# Mutations in a minibinder against a CI repressor domain protein

The target was the bacteriophage CI repressor N-terminal domain-containing protein from Micrococcales.

Target sequence: MTYLEQLRSNIGAEIGRRGLTYQAAAEALGISKGTFSAKLHGRVQRSSRASFRLDELMRLARWLGVPFSTLVAGFDEAELLEDELVSAS

Starting minibinder sequence: MSEEELREVFEAFREIAEKNLPGGKRFFKEVEREYEKRKSKAKTLKEKLELFFDILVDKLIKNYGKGKNKKSKRKALRAKFRAFVALVD

Binding was never measured, and all structures and outcomes described here were computed predictions.

## Trial 1: N69->R

In the predictions, the N69->R variant looked like neither a better nor a worse binder than the starting design, which remained the running best. Position 69 lay in a binder loop, where neither asparagine nor arginine made lasting contact with the target. Binder E8 lost its salt bridge to target R62, and binder F13 and I16 came away from target F75, at no apparent net cost.

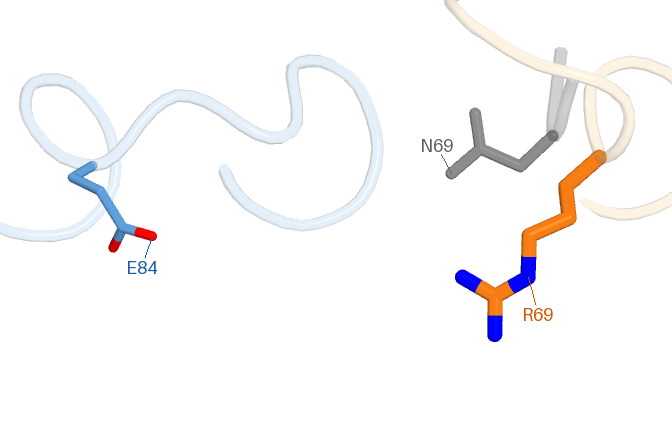
N69->R and target E84, with the old side chain in gray, the new one in orange and the target residue in blue. Here and below, any dashes link polar atoms that lie close in one sampled model; only those that persist from model to model count as bonds in the text.

## Trial 2: E15->K and K80->R

Versus the running best, the variant with E15->K and K80->R was predicted to be about as good a binder, and it was not retained. In binder helix 1, E15 had packed against and hydrogen-bonded to target S69, which lysine only grazed. In helix 4, R80 preserved the contact with target Y3, hydrogen-bonded to the backbone of target G74 and formed a salt bridge with target D76. The loss and gain may have cancelled, or both may have mattered little.

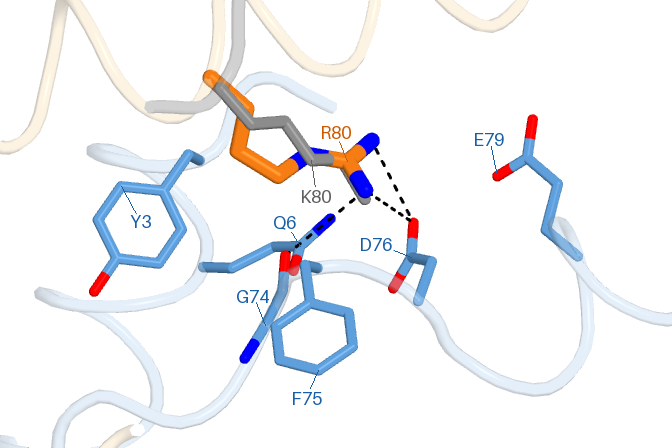
K80->R with target Y3, G74, F75 and D76.

## Trial 3: E5->F and D89->Y

When mutated by E5->F and D89->Y, the binder was expected to bind the target far less strongly, so both mutations were discarded. Binder E5, in helix 1, had rested against target M58, and the terminal D89 had formed a salt bridge with target R53. The variant could not be placed reliably on the target, leaving no new contacts to interpret. Tyrosine lacks the charge for that salt bridge, but either mutation could have been responsible.

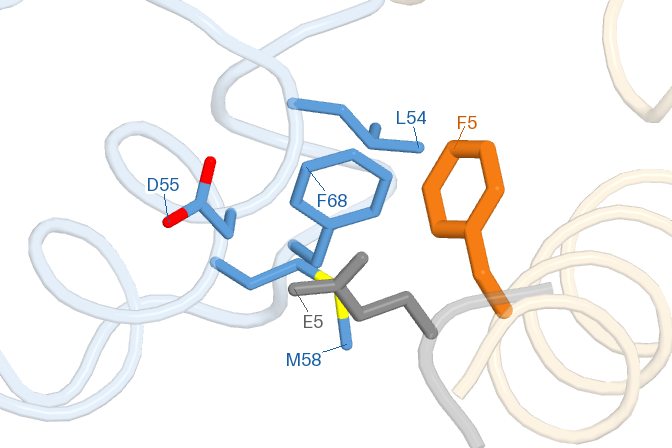
E5->F with target L54, D55, M58 and F68.

## Trial 4: L56->R

The L56->R mutation improved predicted affinity for the target and entered the running best. Leucine at this position in binder helix 3 had made no persistent contact, whereas arginine formed a salt bridge with target E77. Its length and positive charge probably suited this acidic stretch of the target. The gain came despite the loss of binder E8's salt bridge to target R62 and of the packing of binder I16 and L21 against target F75 and E77, respectively.

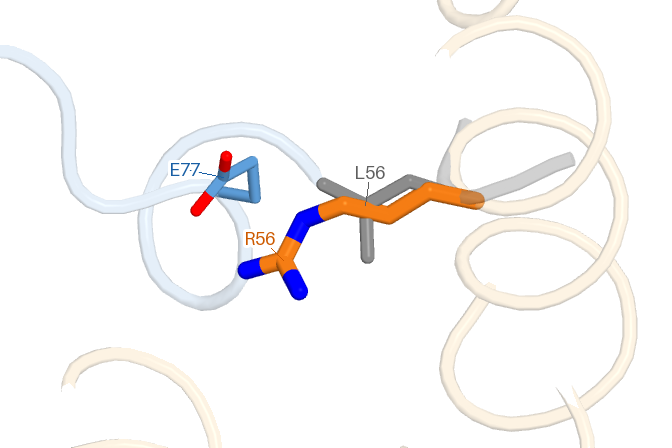
L56->R with target E77.

## Trial 5: N20->R and S72->A

As modelled, the variant with N20->R and S72->A looked like a better binder than the running best, and both mutations were carried forward. In binder helix 1, N20 had brushed target D76 and A78, and arginine made similarly faint contact with target A73, G74 and D76. Position 72, in helix 4, had no stable target contact before or after, and binder K80 stopped packing against target F75.

These contacts did not explain the gain. A positive charge near target D76 may have helped, as may alanine's preference for helices, but neither mutation was tested alone.

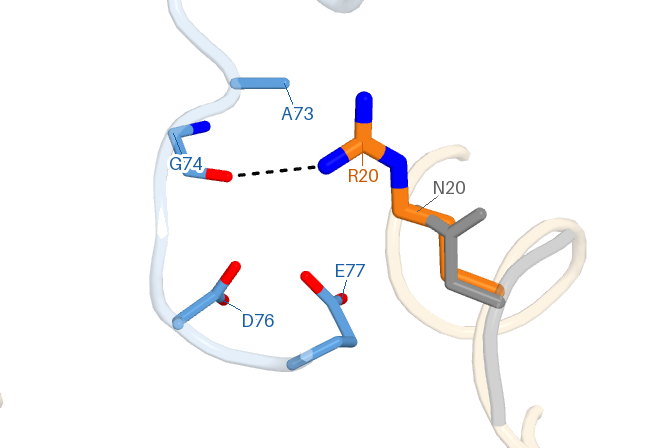
N20->R with target A73, G74, D76 and E77.

## Trial 6: N69->R and K80->R

Against the running best, the variant with N69->R and K80->R was predicted to be the weaker binder and was set aside. Binder loop position 69 again found no consistent partner. In helix 4, R80 lay against target Y3, as lysine had, and added a salt bridge with target E79. The contacts offered no clear reason for the decline, although they showed that a new salt bridge need not bring an improvement.

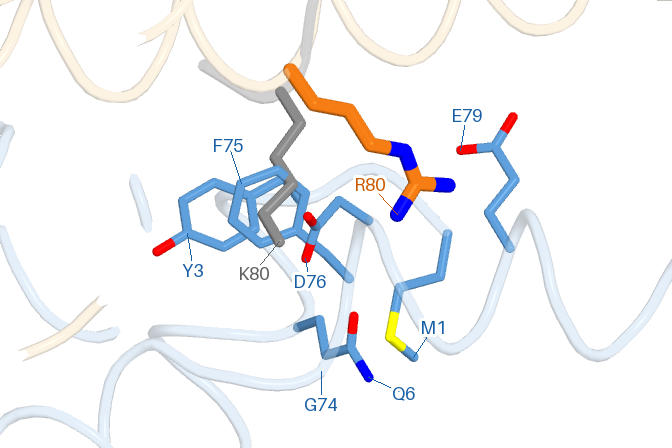
K80->R with target Y3, F75, D76 and E79.

## Trial 7: L60->K and F81->A

With L60->K and F81->A, the binder was expected to bind less strongly, and neither mutation was kept. In the running best, neither L60 in helix 3 nor F81 in helix 4 had consistently touched the target. Binder K60 only skimmed target D76 and E77, A81 made no lasting contact, and binder L87 gained packing against target L54. Since the interface did not account for the result, removing large hydrophobic side chains may instead have loosened the binder's own helical packing.

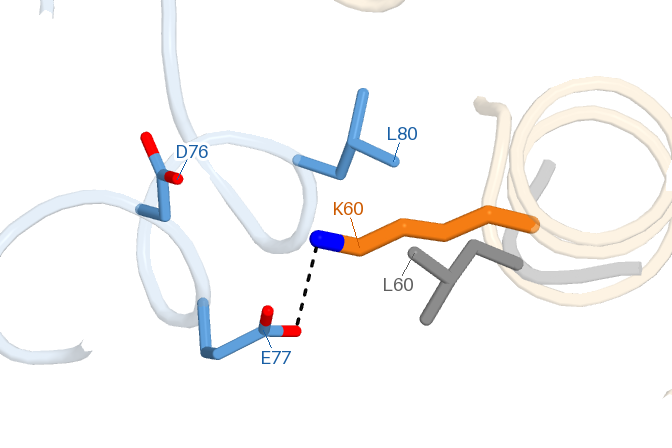
L60->K with target D76, E77 and L80.

## Trial 8: K80->R

On its own, K80->R weakened predicted affinity and was dropped. Arginine kept the contact with target Y3 and also lay against target F75 and L80, while nearby binder A83 lost its packing against target L4. The broader guanidinium group may have disturbed how helix 4 sat on the target. Any such cost possibly depended on context, since the same mutation had made no clear difference alongside E15->K in the starting design.

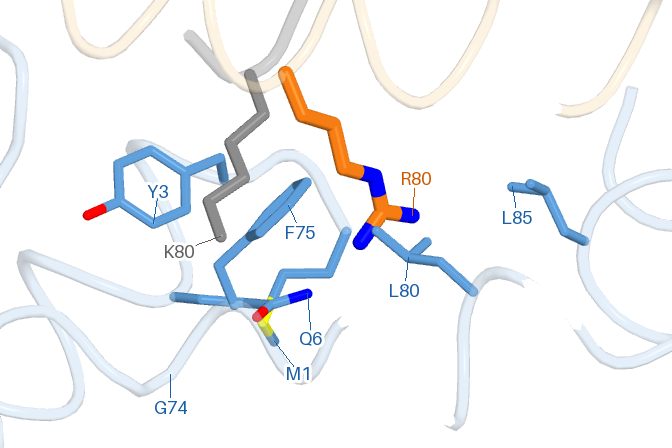
K80->R with target Y3, F75 and L80.

## Trial 9: E5->Q and A83->E

The variant with E5->Q and A83->E looked, in the predictions, like a better binder than the running best and replaced it. In binder helix 1, Q5 rested against target M58 as glutamate had. In helix 4, A83 had touched only target L4, whereas E83 packed against target T2, Y3 and L4 and hydrogen-bonded to the backbone of Y3 and L4.

Those residues began a target helix, where exposed amide groups and a partial positive charge generally favor a carboxylate. Such helix capping was a plausible source of the gain, although the mutations were not separated. Elsewhere, binder R20 gained a hydrogen bond to the backbone of target F75, binder K80 and F81 packed against that same residue, and binder V88 left target L54.

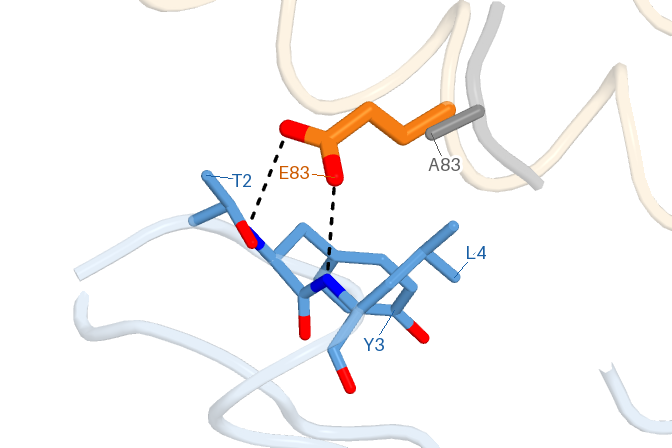
A83->E with target T2, Y3 and L4.

## Trial 10: V9->L

Compared with the running best, the V9->L variant was predicted to be much the weaker binder and was rejected. Valine in binder helix 1 had sat against target L54, and leucine reached target F68 as well. Binder K80 gained a salt bridge with target E79, but binder E8 left target M58, and binder R20 and K73 lost their hydrogen bonds to the backbone of target F75 and L81. The larger side chain probably crowded a snug hydrophobic site, with effects across the interface.

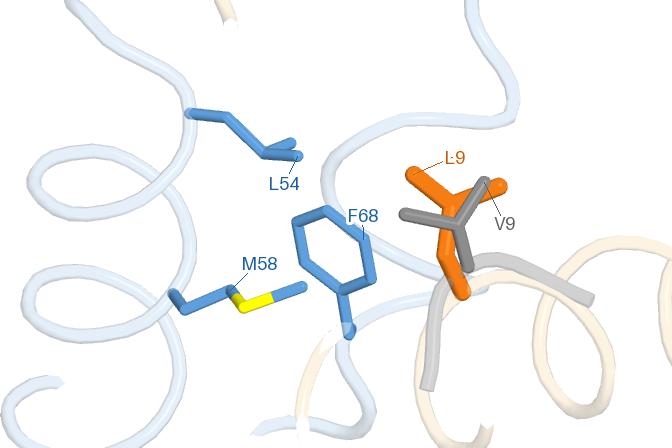
V9->L with target L54, M58 and F68.

## Trial 11: F84->Y

Once mutated by F84->Y, the binder was expected to bind far less strongly, so phenylalanine stayed. In helix 4, F84 had nestled against target Y3, L54 and V72. Tyrosine instead packed against target V72 and F75 and hydrogen-bonded to the V72 backbone. Binder R20 and K73 again lost their hydrogen bonds to the target backbone, and binder Y64 parted from target L81. Accommodating a hydroxyl in this largely nonpolar site apparently displaced the ring, at a cost the new bond did not repay.

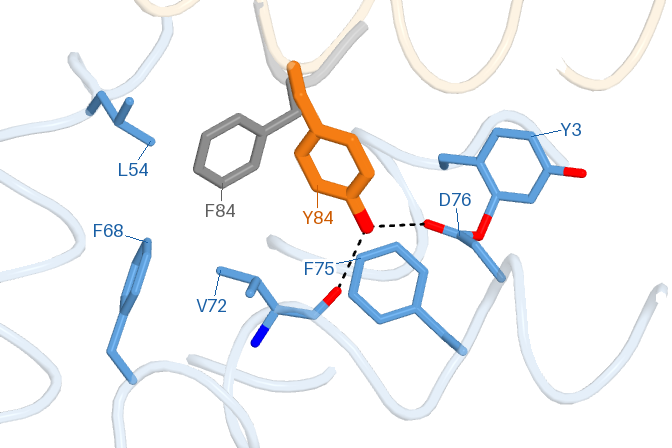
F84->Y with target Y3, L54, V72 and F75.

## Trial 12: M1->A and V9->I

Together, M1->A and V9->I lowered predicted affinity and were not adopted. At the binder's N terminus, alanine lost methionine's contact with target L54, while I9 kept valine's contact with L54 and added target M58. The binder shifted, bringing its Q5, F13 and I16 against target L54, F75 and V72. It gave up the R20 hydrogen bond, the R56 salt bridge and the packing of Y64 against target L81. Extra bulk at position 9 was again a plausible cause, although the missing methionine may have contributed.

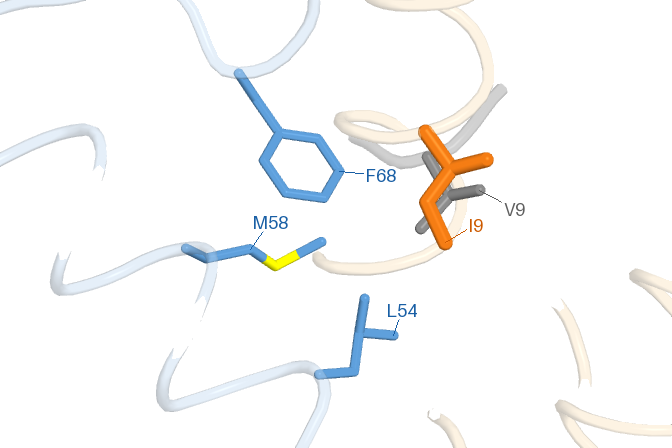
V9->I with target L54, M58 and F68.

## Trial 13: E15->W and L87->I

The modelled variant with E15->W and L87->I looked like a far worse binder than the running best and was discarded. Binder W15 still touched target S69, as binder I16 now did, but lacked glutamate's hydrogen bond. In helix 4, I87 kept leucine's contact with target L4 and added target L57, but its backbone no longer hydrogen-bonded to that of target L54. Exchanging hydrogen bonds for packing may have been costly at either site, and beta-branched isoleucine also tends to suit helices less well than leucine.

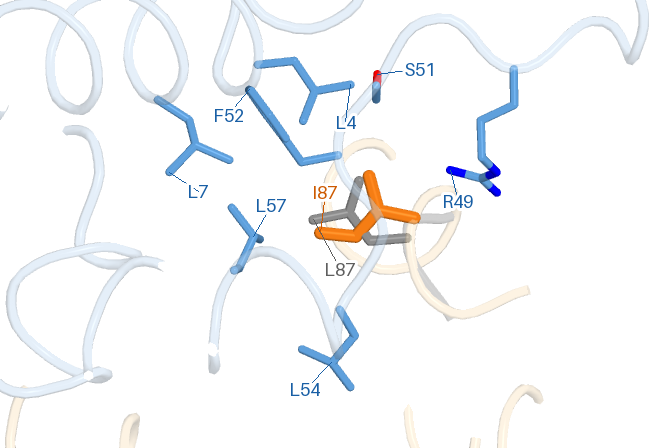
L87->I with target L4, L7, L54 and L57.

## Trial 14: K80->M

Versus the running best, the K80->M variant was predicted to be a roughly equal binder, and lysine was retained. Methionine preserved the packing of binder helix 4 against target Y3, F75 and L80 but lost the hydrogen bond to the backbone of target M1. Binder L77 also gained contact with target E77. This suggested that a slender, flexible side chain mattered more here than charge, consistent with arginine's failure to help.

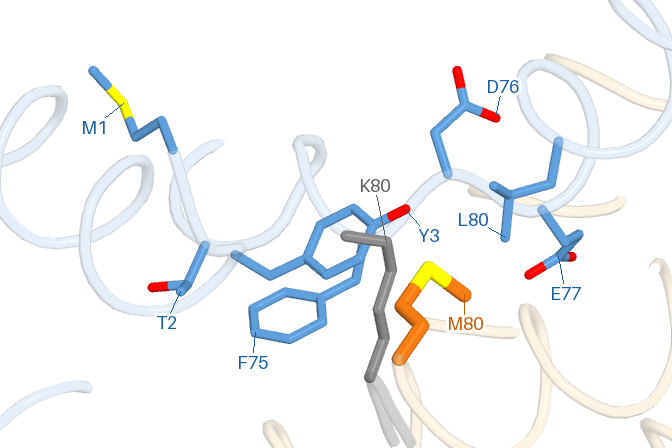
K80->M with target M1, Y3, F75 and L80.

## Trial 15: V9->T and E83->R

Given V9->T and E83->R, the binder was expected to bind much less strongly, and the running best stood. Where binder V9 had packed against target L54, the more polar threonine only grazed target L54, M58 and F68. Binder R83 lost all of glutamate's contacts with target T2, Y3 and L4, as might be expected of a positive charge at the start of a helix. Binder K80 and F81 left target F75, and binder R20 traded its hydrogen bond there for packing against target D76. Either mutation could have caused the decline.

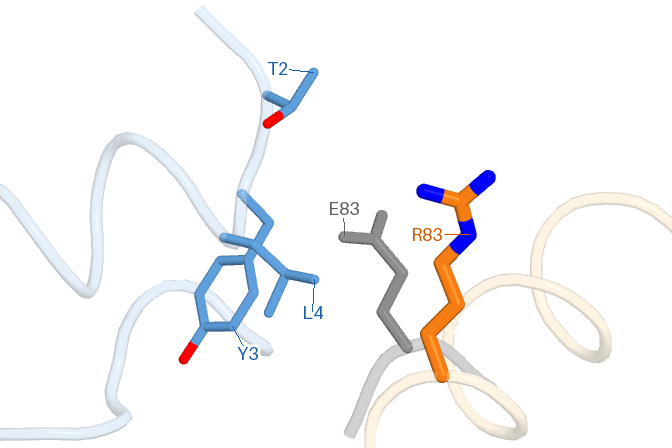
E83->R with target T2, Y3 and L4.

## Trial 16: I61->L and E83->Q

The combination of I61->L and E83->Q weakened computed affinity and was not kept. In binder helix 3, I61 had lightly touched target L81, and leucine made no sustained contact. Binder Q83 still lay against target Y3 but lost the backbone hydrogen bonds, suggesting that glutamate's charge mattered beyond its shape, though I61->L could not be excluded. Binder F13 and F84 gained packing against target aromatic residues, while binder M1 left target L54 and binder R20 and K73 lost their hydrogen bonds.

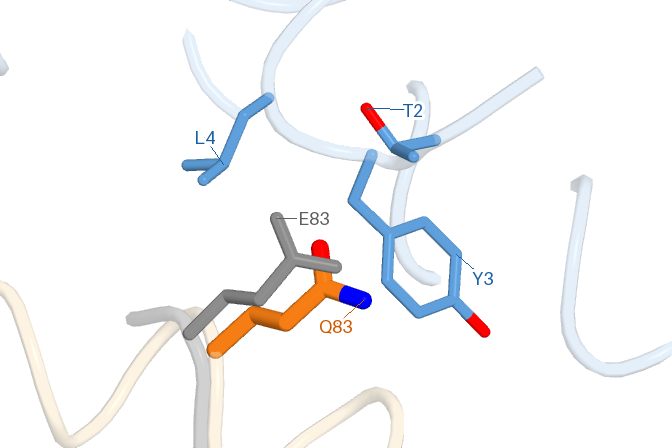
E83->Q with target T2, Y3 and L4.

## The final design and the target's preferences

The overall best was the design from trial 9, carrying E5->Q, N20->R, L56->R, S72->A and A83->E. It was predicted to bind far better than the starting design, and its interface was modelled with confidence.

Final sequence: MSEEQLREVFEAFREIAEKRLPGGKRFFKEVEREYEKRKSKAKTLKEKLELFFDIRVDKLIKNYGKGKNKKAKRKALRAKFREFVALVD

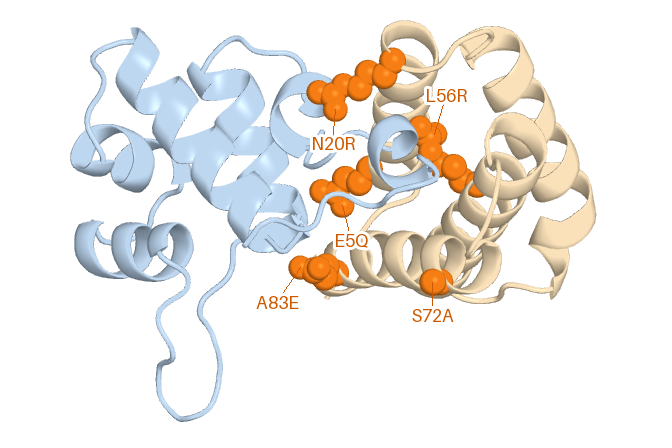
The whole final complex, with the target in pale blue, the binder in pale orange and the side chains that differ from the start as orange spheres.

The predictions favored a closely fitted hydrophobic center formed by binder helices 1 and 4. This called for a small nonpolar valine at position 9 against target L54, and phenylalanine at 84 against target Y3, L54 and V72. Binder A12, F81 and L87 added packing against target F68, F75 and L4, while position 80 accepted a slender lysine or methionine.

Around that center, the predictions favored arginine at binder position 56, paired with target E77. On the less direct evidence of paired mutations, they also favored glutamate at 83 to cap the target helix at Y3 and L4, arginine at 20 beside the backbone of target F75, and glutamate at 15 to hydrogen-bond with target S69.

The changes to avoid in the binder were extra bulk at 9, a hydroxyl on the ring at 84, arginine at 80 and, probably, loss of the negative charge at 83. Additional contacts often brought no predicted benefit when existing packing or hydrogen bonds were lost along the way.